Student: The target is a response regulatory domain-containing protein: MPNILIGDDDEELTQLLQEYLHNHGIHCDCVHDGAAVIQRLKAVAHDDSAYDLLVLDIMMPKIDGLSVLRQLPNISDMPVIMLTAKG

The starting design is a 90-residue minibinder: MKYKHFNLTELKQLVIRLLLKLIKRQAEKKDGDDDKIDYEAYVKDSDGDEFEMEFELDGDEIKIKVRDLDDDDSDVEYTFDIDDLDFLIQ

Here is the predicted structure of the unmutated complex.
């Protein structure tokens, strides 16, 4: 079963996405700032079955999604989706 | 082997589903104005291949543009009617 990590500070949205993805056979853990994303990925870096995909919102507190994207190659070559609302 | 659940086709399908869900949520929060809703997704797969999607709702029309960042001639555009949105995100 696919396992996704979502980083987005909108907790209502992450609950909605988690429920939607669950209904499509996808498990999802959620964290709500960029520092939490990096901490989670470093904690599981030696377990290549922990997460199959990272979904990022660009606008997160502390460490934003672009900063996470820049650091990600030092931790993992996992696929990533970054989402941005325009205007 | 690592990251075997999402090939490029599966990532494109997932991005489309996620963005359509976001557009629906944003549209439900509007007060009925003709405001545009616009999202962008950047995607990098485990092979390092990159693509970009732009989603726009303008009136009753949803446009999705997909561009492979490694191929300047790769732009593809899809158009959907907003009345089909609930069916598309099931």
């Amino acid at each position: 079963m696919p396992n996704i990590l979502i980083g987005d500070d909108d907790e209502e949205l992450t609950q909605l996405l988690q429920e939607y993805l669950h209904n499509h056979g996808i498990h999802c853990d959620c964290v709500h700032d960029g520092a939490a994303v990096i901490q989670r990925l470093k904690a599981v870096a030696h377990d290549d079955s922990a997460y199959d995909l990272l979904v990022l919102d660009i606008m997160m507190p502390k460490i934003d999604g672009l900063s996470v994207l820049r650091q990600l190659p030092n931790i993992s070559d996992m696929p990533v989706i970054m989402l941005t609302a325009k205007g | 082997m690592k990251y075997k659940h999402f090939n490029l086709t599966e990532l494109k399908q997932l991005v489309i589903r996620l963005l359509l869900k976001l557009i629906k949520r944003q549209a439900e929060k509007k007060d009925g104005d003709d405001d545009k809703i616009d999202y962008e997704a950047y995607v990098k797969d485990s092979d390092g291949d990159e693509f970009e999607m732009e989603f726009e709702l303008d009136g009753d029309e949803i446009k999705i543009k997909v561009r492979d960042l490694d191929d300047d001639d790769s732009d593809v555009e899809y158009t959907f009617d907003i009345d089909d949105l609930d069916f598309l995100i099931q």

Where do they meet?

Tutor: Every structure and effect here is computed, not measured. The binder's first strand pairs with the target's backbone from Val80 to Lys86. Its first helix covers a hydrophobic face that includes target Leu13, Tyr20, Leu53, Ile81 and Leu83, and its N-terminal loop lies against target Pro2, Ile4, Asp52 and Pro79.

Student: What does T9Q do?

Tutor: Predicted affinity is about the same. Neither threonine nor glutamine at this first-helix position keeps contact with the target, and the starting design remains the running best.

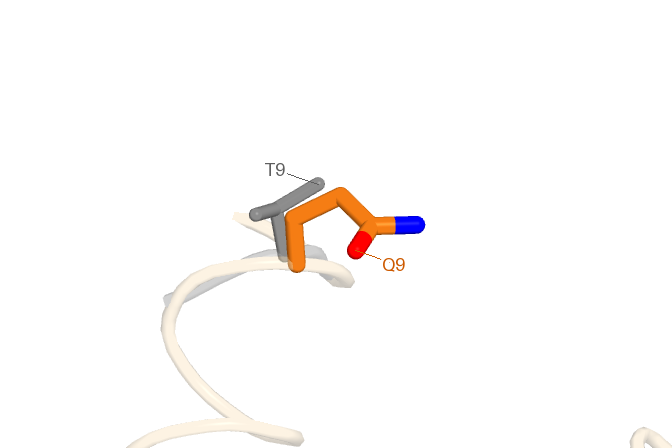
T9Q, with the old side chain gray and the new one orange; target residues, blue in close-ups, are too distant to appear. Dashes in these pictures mark polar contacts in a single prediction; the text follows the consensus of the predictions, so the two can differ.

Student: And K44R/S46A/I62V?

Tutor: This mutant ranks better and becomes the running best. In the pairing strand, Arg44 keeps the backbone hydrogen bond to target Val80 and adds packing against it. Loop residue 46 still only grazes target Asp77 and Pro79, and residue 62 in the third strand stays off the interface. The added packing may help, but no mutation is isolated.

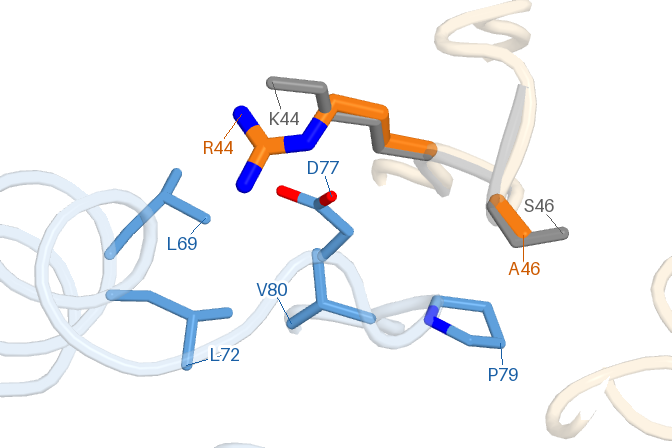
K44R and S46A near target Asp77, Pro79 and Val80.

Student: What about F55M?

Tutor: Predicted affinity rises, so Met55 is carried forward. Neither side chain at this second-strand position engages the target steadily, so the contacts don't explain the gain.

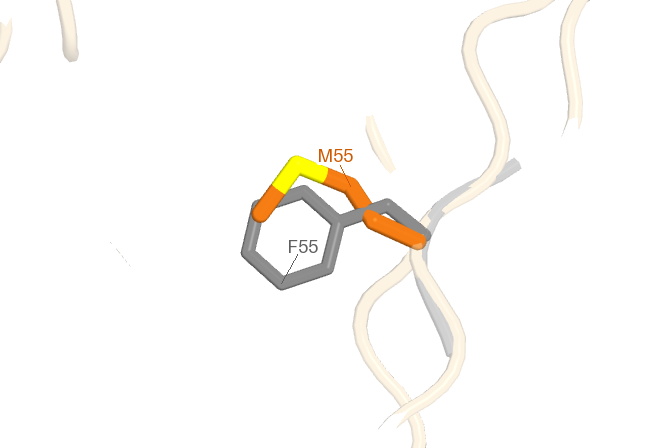
F55M, with no target residue near enough to draw.

Student: How does Y3M/V43F/R44Y fare?

Tutor: It ranks far worse, and no reliable bound arrangement emerges. In the running best, binder Tyr3 hydrogen-bonds to target Ser76 and rests against Asp52, Asp77, Met78 and Pro79, while binder Val43 meets target Ile81. Losing Tyr3 or crowding the strand with rings could each be responsible.

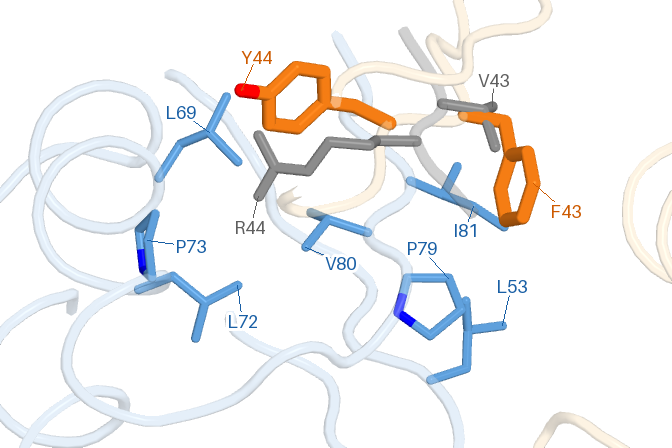
R44Y and V43F near target Leu53, Val80 and Ile81.

Student: And L14V/A41Y/R44F?

Tutor: The predicted effect is strongly negative, again with an uncertain placement. Binder Leu14 in the helix and Ala41 in the strand previously brushed the surface around target Ile81. A tyrosine may not fit where alanine did, though the shorter Val14 or the loss of Arg44 could also matter.

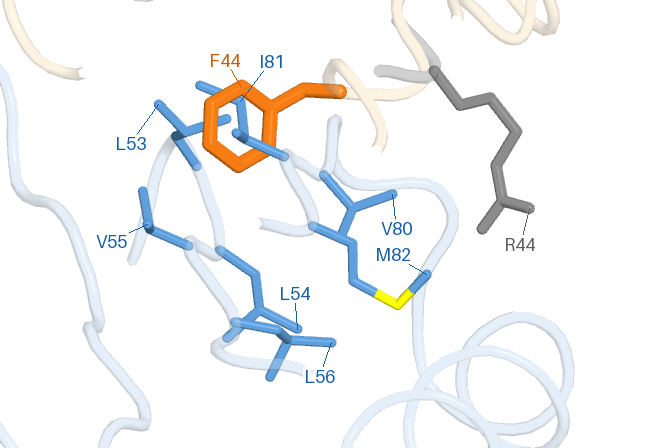
R44F laid onto the earlier design's pose, with target Val80, Ile81 and Met82.

Student: What happens with K21L/D38K/E40L?

Tutor: The ranking hardly moves, and the mutant isn't kept. Binder Leu21 lies against target Tyr20 as the lysine did. Leu40 gives up the glutamate's salt bridge to target Lys86 but adds packing on Thr84. The backbone hydrogen bonds from binder positions 38 and 40 survive, which may explain the tolerance.

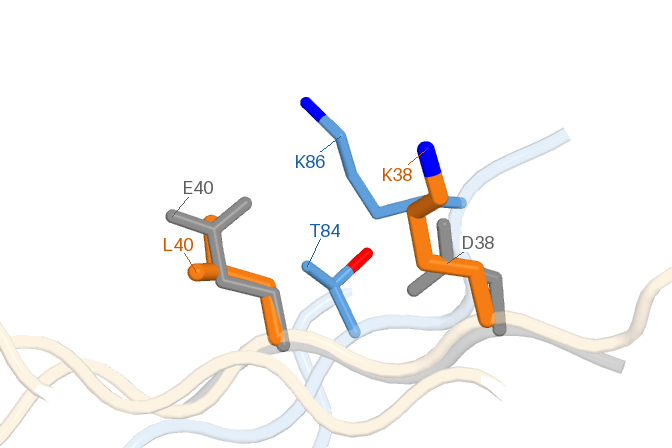
E40L and D38K beside target Thr84 and Lys86.

Student: What about L11F/D45E/I89F?

Tutor: The modelled interaction gets weaker. In the first helix, Phe11 reaches target Pro79 as well as Leu53, while strand residue 45 still only skims Pro79. Binder Phe89 takes over from its neighbour Leu88 in making a backbone hydrogen bond to target Tyr20. These contacts offer no clear cause for the decline.

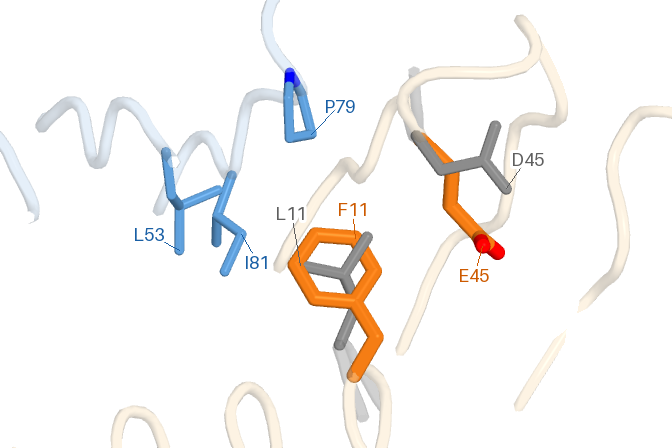
L11F and D45E with target Leu53, Pro79 and Ile81.

Student: And F6V?

Tutor: Predicted affinity falls sharply. Binder Phe6 nestles against target Pro2, Ile4, Asp52 and Leu53, whereas valine holds none of them. Binder Lys2 and His5 lose packing too. Since this is a lone mutation, it suggests that the large ring anchors the N-terminal loop and valine is too short to substitute.

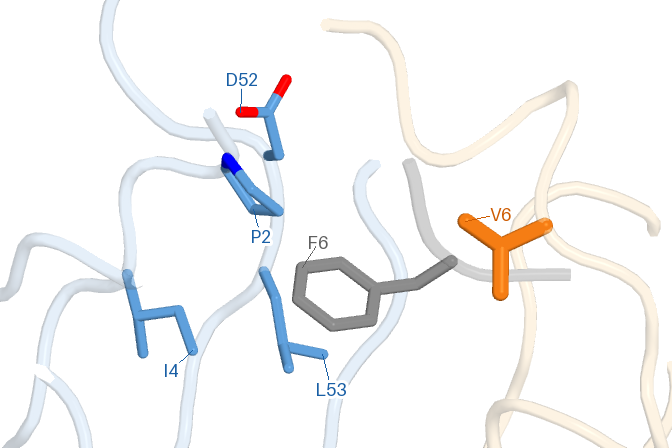
F6V among target Pro2, Ile4, Asp52 and Leu53.

Student: What does R25H/K36H/Y39V do?

Tutor: It ranks level with the running best, which stays. The salt bridges from helix residue Arg25 to target Asp10 and Glu12 disappear, but histidine touches both and hydrogen-bonds to Asp10, perhaps compensating. Binder Val39 still meets target Ala85, and loop residue 36 remains peripheral.

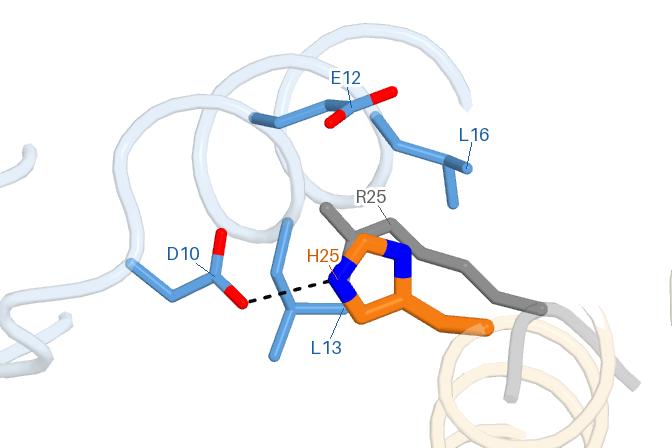
R25H facing target Asp10, Glu12, Leu13 and Leu16.

Student: And Y39F?

Tutor: The predicted effect is neutral. Either ring at this strand position rests on target Ala85, so the hydroxyl seems dispensable. Tyr39 stays.

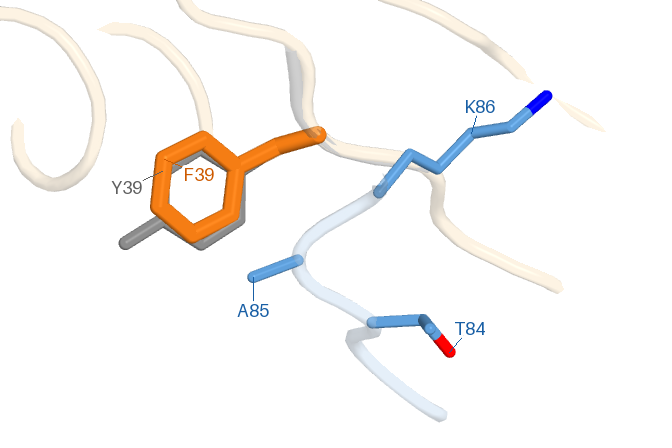
Y39F beside target Thr84, Ala85 and Lys86.

Student: How about D45S?

Tutor: Predicted affinity holds steady, and Asp45 is retained. Both side chains make only glancing contact with target Pro79, so the charge probably contributes little.

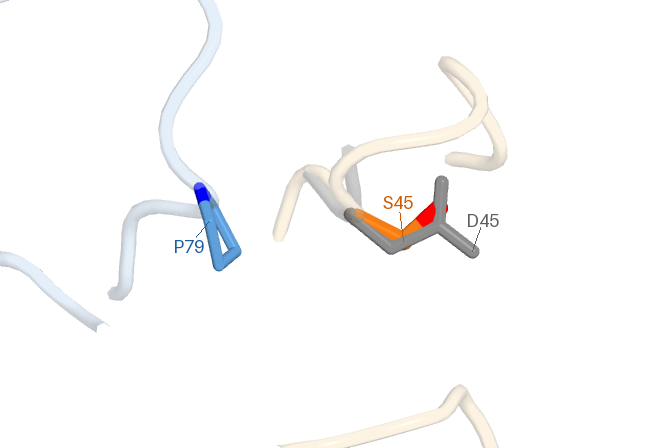
D45S near target Pro79.

Student: What comes of L14K/Y42L/A46K?

Tutor: The modelled interaction gets much weaker, and the binder cannot be placed with confidence. Lys14 would bring a charge near target Ile4, Leu21, Leu53 and Ile81, which is usually costly on a hydrophobic surface. Y42L also removes a strand ring that lay against target Leu69, and A46K lengthens a loop side chain. Their effects can't be separated.

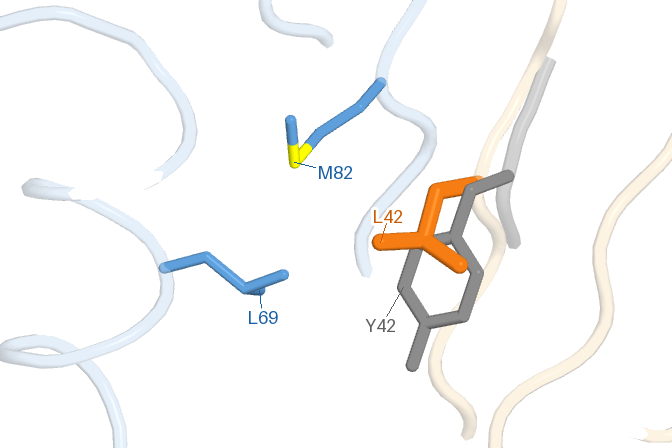
Y42L with target Leu69 and Met82.

Student: And Q90N?

Tutor: There is no real change in rank, so Gln90 stays. The binder's terminal residue hydrogen-bonds to target His24 through its backbone, which either amino acid can do.

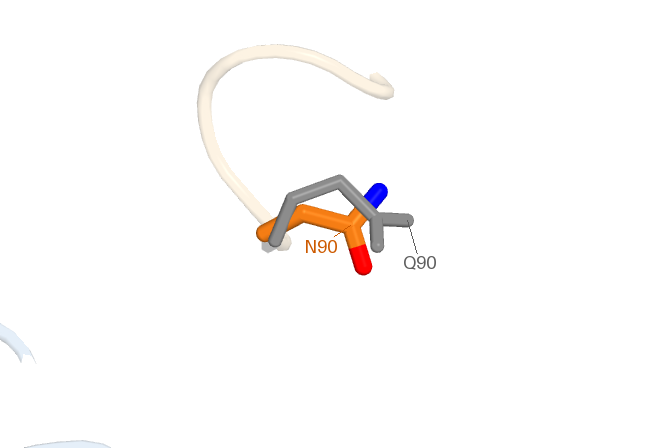
Q90N, with no target residue within drawing distance.

Student: What about E10A/K21L/D38S?

Tutor: Predicted affinity is higher, making this the running best. Helix position 10 stays clear of the target, and binder Leu21 keeps the contact with target Tyr20. Ser38 retains the backbone bond to target Lys86 but no longer packs against it. Meanwhile, binder Leu11 gains contact with target Pro79 and Ile81, so the helix may sit more snugly. K21L also appeared in a neutral mutant, and no single mutation can take the credit.

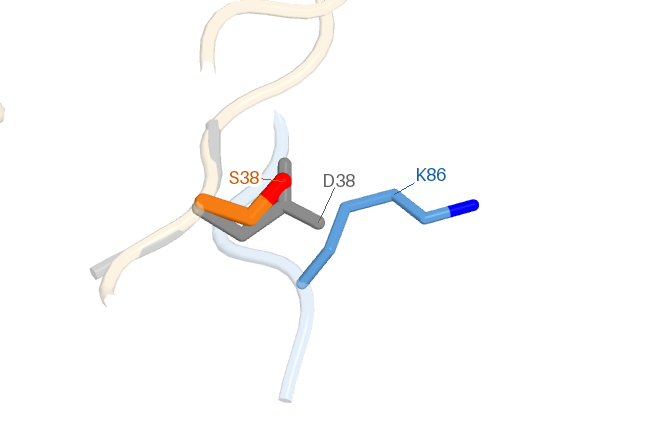
D38S beside target Lys86.

Student: How does E54Y fare?

Tutor: It ranks about the same and isn't adopted. Glu54 in the second strand only brushes target Lys86, and tyrosine makes no lasting contact, so there was apparently little to lose.

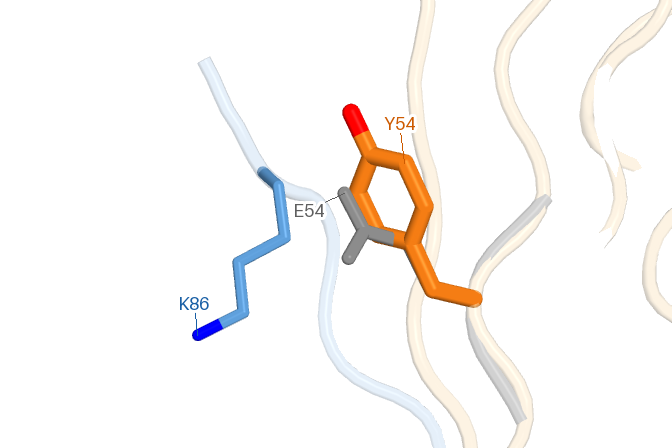
E54Y near target Lys86.

Student: And R25M/E40W/Y42L?

Tutor: Predicted affinity is lower. Binder Met25 still touches target Leu13 but cannot form salt bridges with Asp10 and Glu12. Trp40 forfeits the bridge to target Lys86, and Leu42 doesn't reach target Leu69, although the strand pairing persists. Earlier mutants lost those bridges without a net penalty, which casts suspicion on Y42L without proving it responsible.

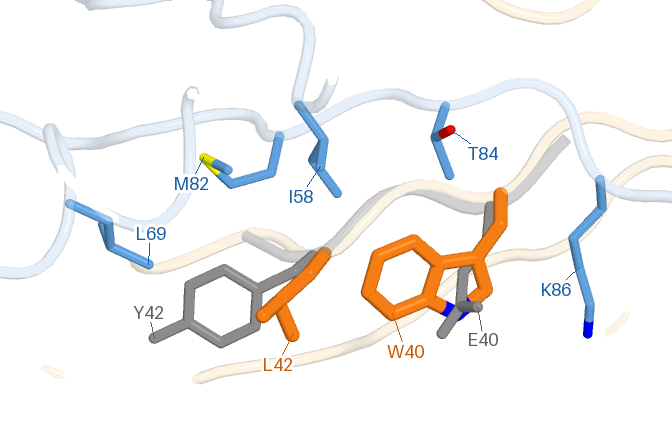
E40W and Y42L with target Leu69, Met82, Thr84 and Lys86.

Student: What does F6M/R25E/Y42S do?

Tutor: This mutant ranks far worse. Binder Met6 just grazes target Leu53, and the neighbouring Lys2 and Tyr3 of the binder lose contacts, echoing F6V. Glu25 puts a negative charge near target Asp10 and Glu12, loses the salt bridges and touches Leu16 instead. Ser42 keeps its backbone bond to target Met82 but loses Leu69. Each could contribute.

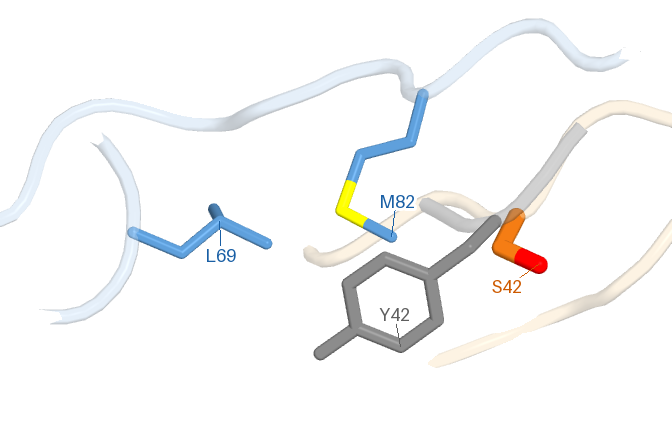
Y42S near target Leu69 and Met82.

Student: What about K2Y/R17Q/R44A?

Tutor: The predicted effect is negative. Tyr2 lacks the lysine's salt bridges to target Asp48 and Asp77. In the helix, Gln17 loses the arginine's hydrogen bond and most of its contact with target Tyr20, and Ala44 keeps only the backbone bond to target Val80. Any of these losses might explain the drop.

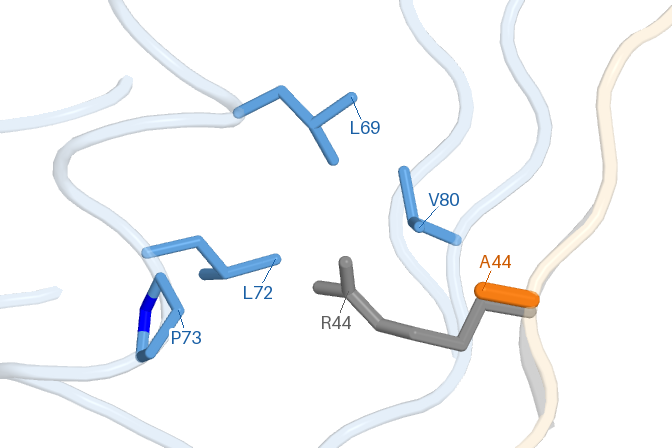
R44A with target Leu69, Leu72, Pro73 and Val80.

Student: Which design is best overall?

Tutor: The one carrying E10A/K21L/D38S/K44R/S46A/F55M/I62V. It ranks far better than the start, with a confidently predicted interface. Its sequence is: MKYKHFNLTALKQLVIRLLLLLIKRQAEKKDGDDDKISYEAYVRDADGDEFEMEMELDGDEVKIKVRDLDDDDSDVEYTFDIDDLDFLIQ

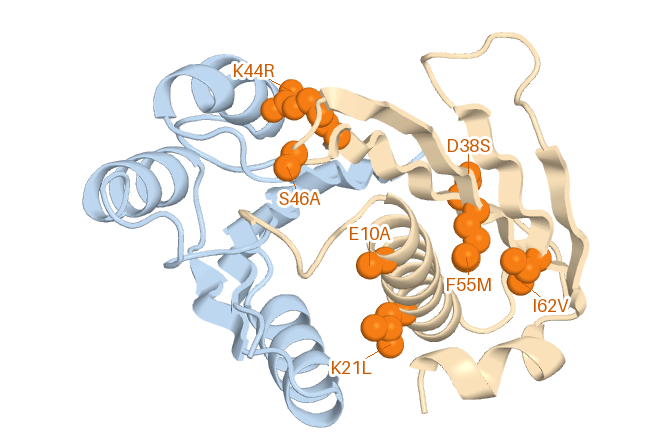
The final complex, with the target pale blue, the binder pale orange and side chains that differ from the start as orange spheres.

Student: So what does this target want from a binder?

Tutor: The predictions favor a strand that pairs through binder positions 38, 40, 42 and 44 with target Lys86, Thr84, Met82 and Val80. Beside it, they favor aliphatic helix residues at 11, 14, 15 and 22 over the hydrophobic face. The clearest side-chain preference is for Phe6 in the N-terminal loop.

Evidence from combined mutations is less direct. It supports Tyr3 by target Ser76, Tyr42 on target Leu69 and Arg44 on target Val80. It also supports Arg17 at target Tyr20, and Lys2 and Arg25 facing the target's acidic patches, though histidine seems tolerated at 25.

Binder positions 9, 39, 45, 54 and 90 accept the single substitutions tried. The predictions argue against shrinking Phe6 and, more tentatively, against charge at 14, an acid at 25, smaller residues at 42, and bulky rings at 41, 43 or 44.